Designing a nanobody against a DUF934 protein

The target was a DUF934 domain-containing protein from Crenobacter, possibly a single domain of it.

Target sequence: MHNLVKEGVPAEDAWQLVREGEGELPAGDLILPLARFVSGERAPHGRTAAWFAPDDDPLAAAADVLALPLLAVDFPAFTDGRGYSVGRLLRERRAFAGELRAIGDVQRDQLHFLHQVGFDSFAIRADLNAADAAGALADFSAGCQTSWRRRQGRGLHV

Starting nanobody, numbered sequentially rather than by an antibody scheme: QVQLVETGGGSVQAGDSLTLSCAASERISNFIVMGWYRQVPGKEREPVAALGGGSDNPNYADSVEGRFTISRDNAKNTMYLRMSSLKPEDTAVYYCAALRIDSSGSAYIYWGQGTQVTVSS

Backbone model:
Amino acid sequence: MHNLVKEGVPAEDAWQLVREGEGELPAGDLILPLARFVSGERAPHGRTAAWFAPDDDPLAAAADVLALPLLAVDFPAFTDGRGYSVGRLLRERRAFAGELRAIGDVQRDQLHFLHQVGFDSFAIRADLNAADAAGALADFSAGCQTSWRRRQGRGLHV
Amino acid sequence: QVQLVETGGGSVQAGDSLTLSCAASERISNFIVMGWYRQVPGKEREPVAALGGGSDNPNYADSVEGRFTISRDNAKNTMYLRMSSLKPEDTAVYYCAALRIDSSGSAYIYWGQGTQVTVSS
């Protein structure tokens, strides 16, 4: 299980995260390092997504990256704030409309802040309970959208 | 260090209104997110409402949407939570919280000491 929180609840994760330095790509739906996606690599038998390291530039992302169904942003440590800026820029400046996922050192106390910035799924650190972490987002209705969707005018009629 | 100080809590009856204030020791426009949480003894803190630092687009928990309003006054470095149509289940300690990212990219979450809100039937 990928300890995932999505839409305010624990969820099954269809995606497999591929970290930097890995060799041949496995089968399935893959989240590739941005550099490998940009080099032309794709999931051999599944959907392809990409993840941004904290120093990757969301303003330089090409149209094919922004068309992906999911982009993730890595948080190497919970105190590393660069990923908040990457996620905010993807939503506000690049108008990315797909699933935006926080990965890495993601903990309960960050979820509300990540959500407000524009993240809508969270791969919680493996030693934490996803159900307990989802409580940080509790009581947000299915009709209540993230702040970025409200700013984009993508309300209940979507 | 950033300091957040809540005021405005108290005891009221169901249906009444209260406004909470959160005064910050520096510019609140520099926070990525500011918001209100609440905690009932024996339970985890839960988010109530939030604003982005430069955004006028608030987000609310379902249980308070339509009754609570978050706002800010940048000149006073103060965020507010106007609570109307209060219910006994709104009884909790209310905390102000803010997310700041410094020039090195480090993230800091600041919390106030909390203010008690008690709503009687």

None of these binders was made or assayed, so every structure and every effect on binding is a prediction.

The first design carried the swap N57S in the binder's CDR2 loop, where the asparagine had rested against target R151. Predicted binding was essentially unchanged, and the starting sequence was kept. The serine only grazed target Q116, which suggested that the asparagine's contact had been worth little.

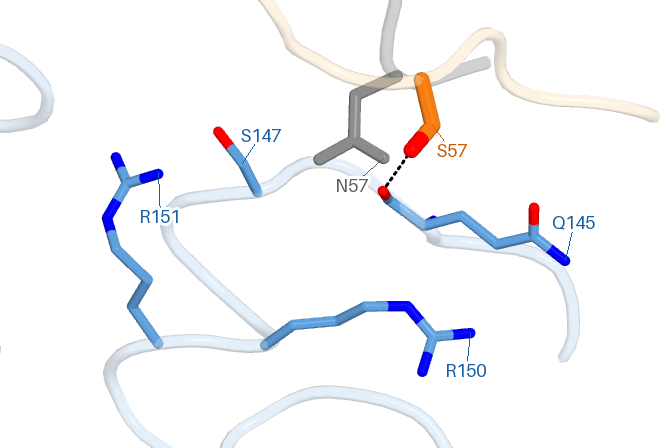
N57S near target S147, R150 and R151, with the old side chain in gray, the new one in orange and target residues in blue. These views use one predicted model apiece and draw its polar contacts as dashes; the text goes by what most predictions agree on, which may be fewer bonds.

Next came S55Y/L99E. S55 in CDR2 had only brushed target R151, while L99 in CDR3 had lain against target Y84 and F113. The pair was predicted to weaken binding and was dropped. No reliable binding arrangement emerged, so the new contacts could not be read. Burying a charge beside aromatic rings is usually costly, although the tyrosine may also have contributed.

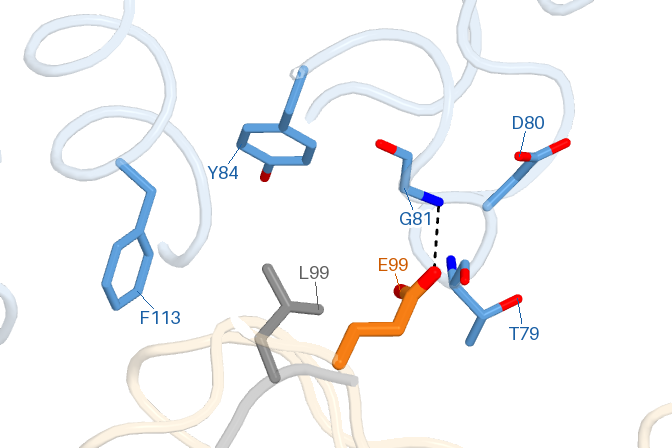
L99E, with target G81, Y84 and F113.

G52T/N57F changed two CDR2 positions: G52, which had no consistent contact with the target, and N57, beside target R151. The predicted effect was positive, and this became the best design so far. F57 lay against target R151 and R154, while T52 came lightly against target E92, Q116, V117 and R151. An aromatic ring can stack on arginine, and threonine can fill space and stiffen a loop, so either swap could have supplied the gain.

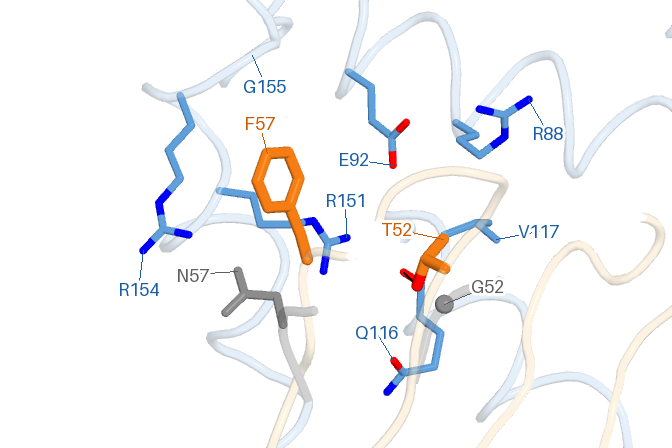
G52T and N57F, with target E92, Q116, V117, R151 and R154.

On that background, F57S/A107V removed the ring from target R151 and R154 and enlarged A107 in CDR3, which had touched target T79 and shared a backbone hydrogen bond with it. This design was predicted to destabilize the complex and was set aside. S57 had no lasting contact, whereas V107 kept the bond and also reached target G81. The contacts did not reveal which swap was responsible.

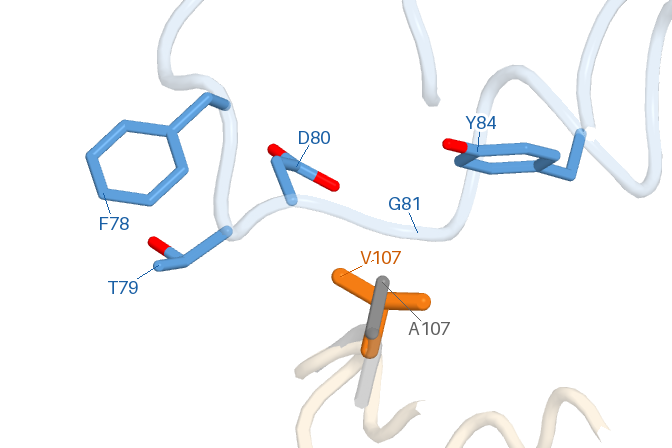
A107V, with target T79, D80 and G81.

The single swap I109Y altered a CDR3 residue that had leaned on target F113. It was predicted to strengthen binding greatly, and it joined T52 and F57 in the best design so far. The tyrosine nestled among target F78, Y84, Q110 and F113, forming hydrogen bonds to Y84 and the backbone of F78. Elsewhere, binder I32 gained contact with target R88 and V117. Tyrosine probably suited this pocket because it offered both a ring for the aromatic walls and a hydroxyl for the polar groups among them.

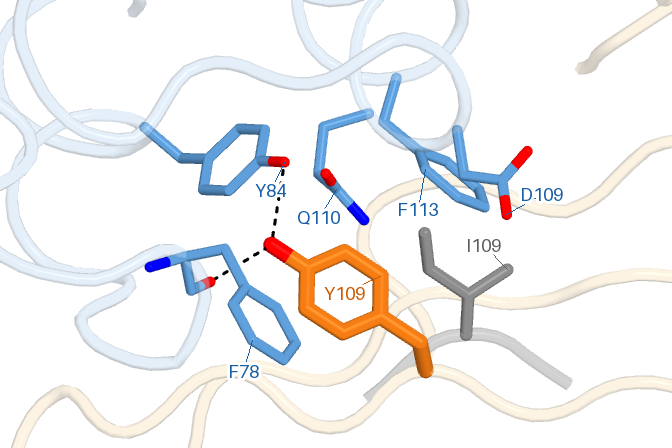
I109Y, with target F78, Y84, Q110 and F113.

T52L/Y109P replaced that tyrosine along with T52, which by then formed a hydrogen bond to target Q116. The predicted effect was strongly negative, and neither swap was kept. L52 touched target Q116 and V117 without the bond, and P109 scarcely reached target F113. Emptying the aromatic pocket was a likely cost, perhaps compounded by proline's constraint on the backbone and the loss of the threonine hydroxyl.

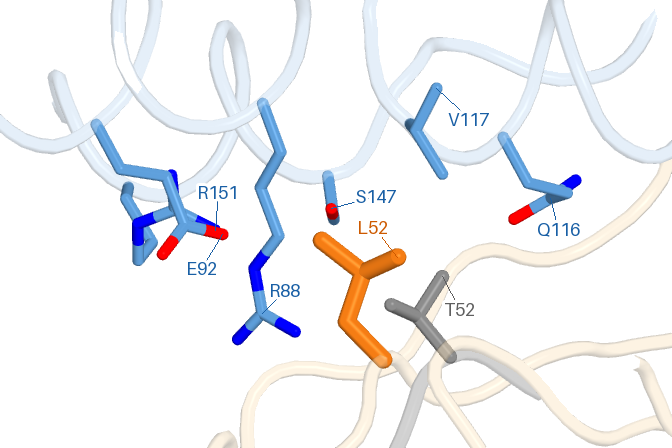
T52L, with target R88, Q116 and V117.

In I32E/G53I, both original residues had faced target R88. I32 in CDR1 had rested on it and on target V117, while G53 in CDR2 had bonded to it through the backbone. The pair was predicted to stabilize the complex, and both swaps entered the best design so far. E32 formed a salt bridge with target R88, and I53 made no persistent contact. Pairing the arginine with an opposite charge was the simplest explanation, but neither swap was tried alone.

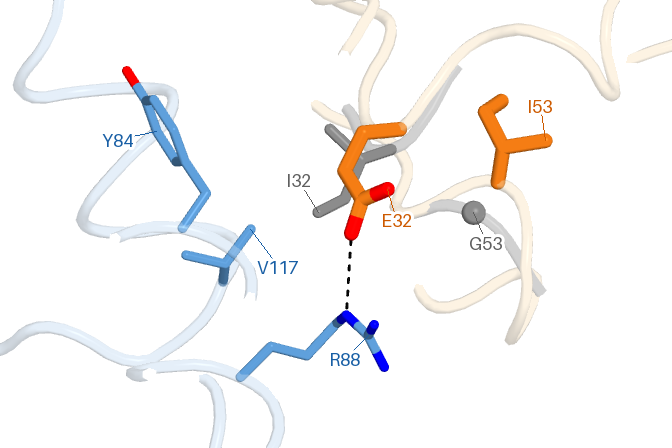
I32E and G53I, with target Y84, R88 and V117.

I101V shortened a CDR3 side chain that had touched target G81 and Y84. No appreciable change in binding was predicted, so isoleucine stayed. Valine still met target G81 but no longer reached Y84, implying that this particular contact with the ring was dispensable.

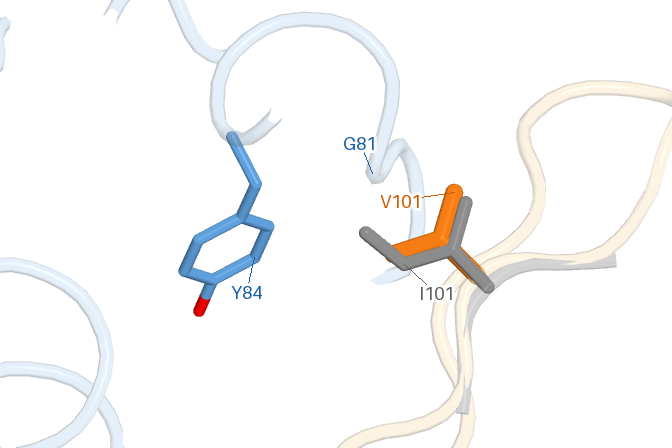
I101V, with target G81 and Y84.

N59T/S104G combined a swap in CDR2, where N59 had sat against target S147, with one in CDR3, where S104 had skimmed target R82. The predicted effect was neutral, and the pair was not adopted. T59 kept the contact and added a hydrogen bond to target Q116, while G104 had no regular partner. A new hydrogen bond may bring little net benefit, because both groups must give up bonds to water to form it.

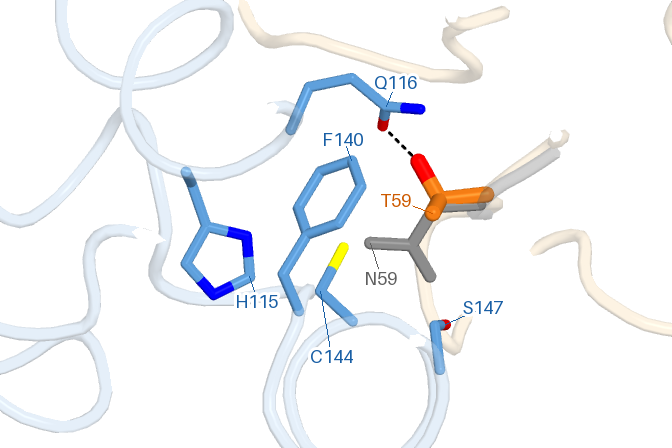
N59T, with target Q116, F140 and S147.

The next design was V33L/G105Q. V33 in CDR1 had fitted against target F113 and Q116, and G105 in CDR3 had made backbone-to-backbone hydrogen bonds with target G81 and R82. Together the swaps were predicted to weaken binding, and they were discarded. L33 retained the valine's partners. Q105 lay against target R82 but kept only the bond to G81. Glycine may have allowed a backbone shape that glutamine could not easily adopt, though crowding by leucine was also possible.

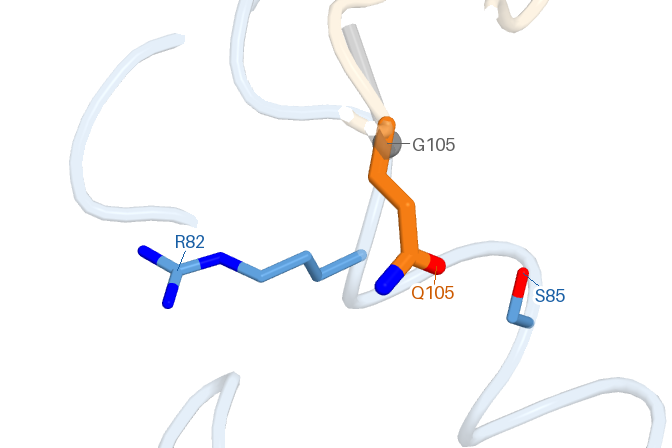
G105Q, with target R82 and S85.

V33F/Y109T placed a ring where valine had met target F113 and Q116, and removed the one lodged among target F78, Q110 and F113 and bonded to Y84. The combination was predicted to destabilize the complex severely and was rejected. The binder could not be placed on the target with any certainty. Plausibly, threonine was too short for the pocket, phenylalanine too large for its site, or both.

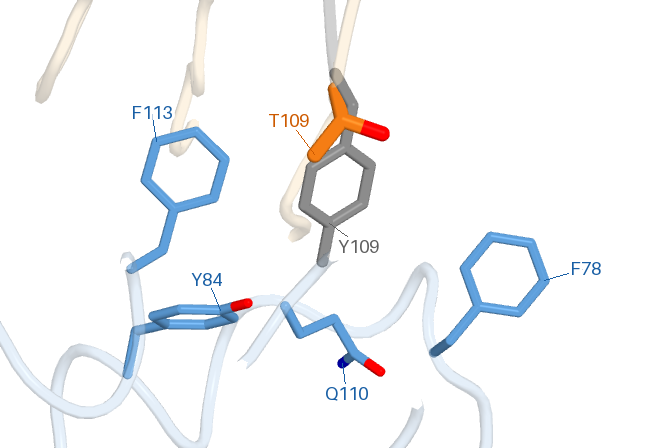
Y109T, with target F78, Y84, Q110 and F113.

F57N restored the starting residue where phenylalanine had touched target S147 and R151 and bonded through its backbone to target Q116. Predicted binding stayed about level, and F57 remained. Asparagine preserved the bond and the S147 contact, losing that with R151. The ring therefore seemed to matter little here, which hinted that threonine had supplied more of the earlier gain from G52T/N57F.

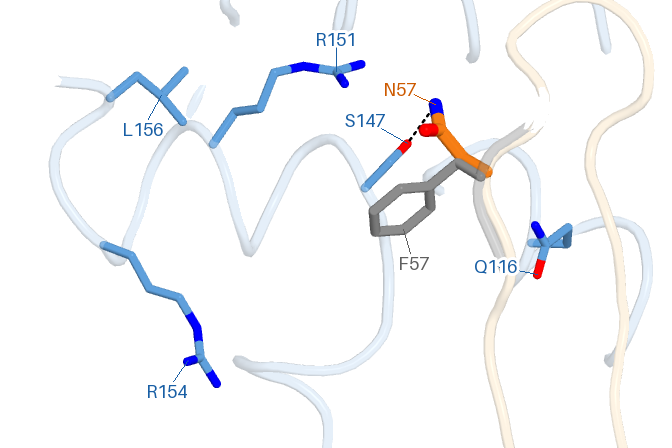
F57N, with target Q116, S147 and R151.

T52H/G105T changed the threonine bonded to target Q116 and the glycine bonded to target G81 and R82. A large negative effect was predicted, leaving the best design so far unchanged. H52 touched Q116 without a hydrogen bond, and T105, like glutamine before it, lost the backbone bond to R82. The bond from binder Y37 to target H112 also disappeared. Simple contact apparently could not replace these directional interactions, although the cost could not be divided between the swaps.

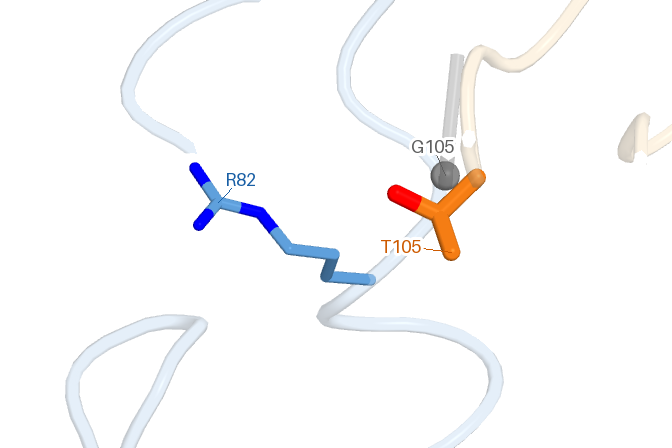
G105T, with target R82.

F57S/Y109I removed two rings, one from beside target S147 and R151 and the other from the pocket at target F78, Y84, Q110 and F113. This was predicted to weaken binding sharply, and both rings were retained. S57 kept the backbone bond to target Q116, but I109 reached only F113 and made neither of the tyrosine's hydrogen bonds. Given the earlier single swaps at both positions, losing tyrosine was probably the main cause.

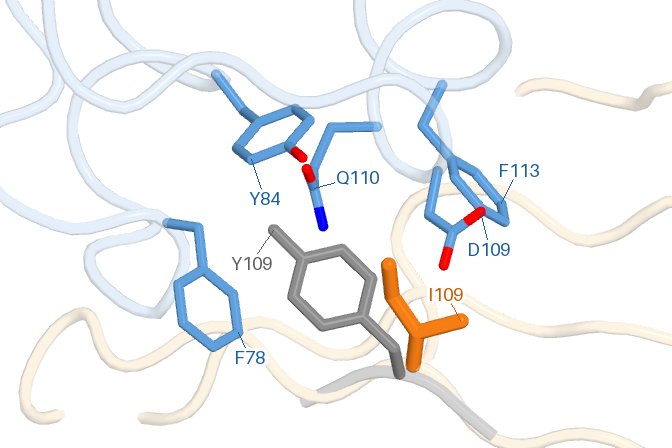
Y109I, with target F78, Y84, Q110 and F113.

S104A took the hydroxyl from a residue in glancing contact with target R82. It was predicted to leave the complex about as stable as before, and serine was kept. Alanine made the same faint contact, consistent with a position at the margin of the interface.

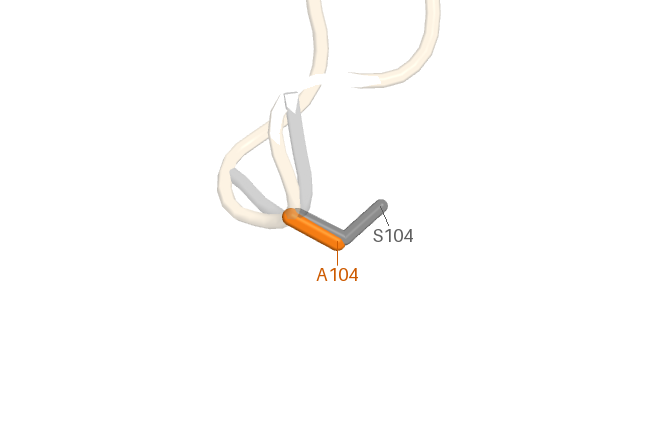
S104A, with no target residue near enough to be drawn.

T52P changed only the threonine that had bonded to target Q116. The swap was predicted to destabilize the complex greatly and was not carried forward. Proline made only marginal contact with target Q116 and R151. Binder F57 also lost its backbone bond to Q116, and binder Y37 its bond to target H112. Like leucine and histidine, proline failed to reproduce the threonine's hydrogen bond, and its rigid ring may have distorted CDR2 as well.

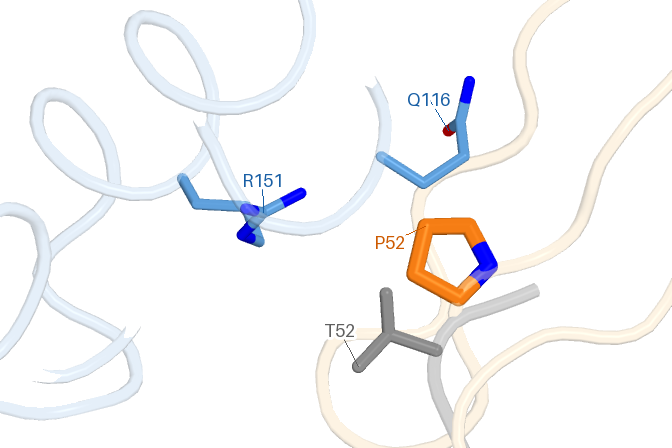
T52P, with target Q116 and R151.

In P58Y/L99W, the CDR2 proline had just reached target Q116 and R154, and the CDR3 leucine had rested on target Y84 and F113. The predicted effect was heavily negative, so the pair was dropped. Y58 hardly met the target, while W99 kept the leucine's partners and added target V117. Binder Y37 again lost its bond to target H112. Tryptophan may have wedged the surfaces apart, or removing proline may have loosened CDR2.

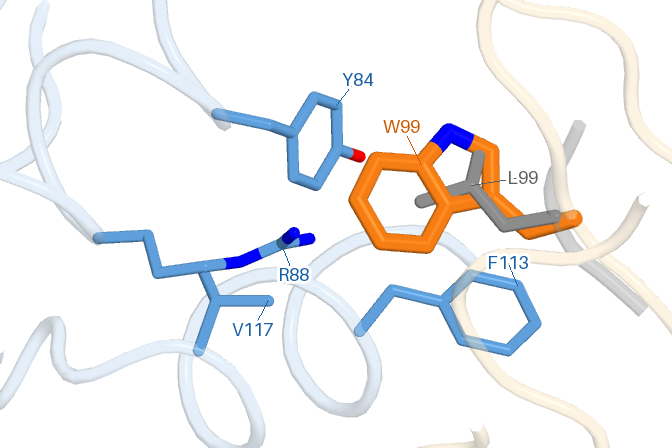
L99W, with target Y84, R88, F113 and V117.

F57T/G105H replaced the ring beside target S147 and R151 and the glycine paired with the backbone of target G81 and R82. It was predicted to weaken binding and was not adopted. T57 held the backbone bond to target Q116, while H105 touched R82 but lost the bond to it, as had the other replacements for this glycine. That recurring loss was a plausible cause, though binder D62 also gave up contacts with target D139, F140 and S141.

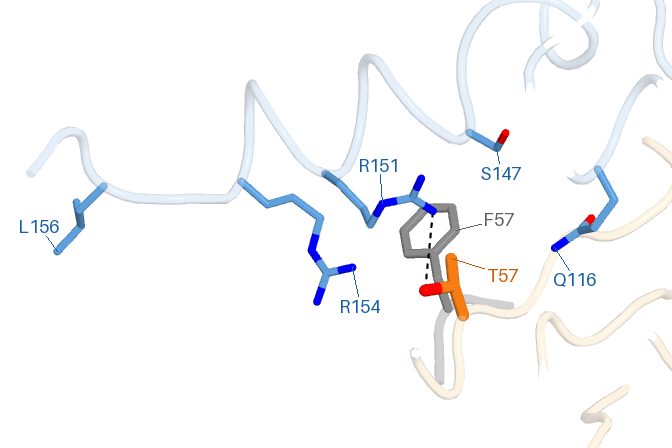
F57T, with target Q116, S147 and R151.

The best design overall carried I32E/G52T/G53I/F57 in its first two loops, the last arising from N57F, together with I109Y in CDR3. It was predicted to bind far more strongly than the starting nanobody, with a confidently modelled interface.

Final sequence: QVQLVETGGGSVQAGDSLTLSCAASERISNFEVMGWYRQVPGKEREPVAALTIGSDFPNYADSVEGRFTISRDNAKNTMYLRMSSLKPEDTAVYYCAALRIDSSGSAYYYWGQGTQVTVSS

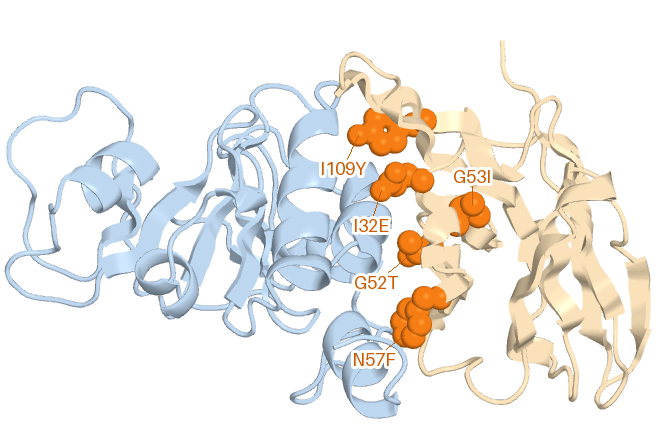
The whole final complex, with the target in pale blue, the binder in pale orange and side chains that differ from the start as orange spheres.

For this target, the predictions most clearly favored tyrosine at binder position 109, filling the pocket at target F78, Y84, Q110 and F113 and forming hydrogen bonds within it. They also favored threonine at binder position 52, bonded to target Q116. On the evidence of paired swaps, they preferred glutamate at 32 opposite target R88, glycine at 105 against the backbone of target G81 and R82, and modest hydrophobic side chains, V33 and L99, beside target F113. Binder framework residues, including Y37, P47 and D62, covered target H112 and the D139 to S141 stretch, but were never varied.

Binder positions 57, 59, 101 and 104 tolerated at least some change with little predicted effect. The predictions disfavored proline at 52, along with designs that put larger side chains at 33 or 52, charge or bulk at 99, a side chain at 105, or a smaller residue at 109.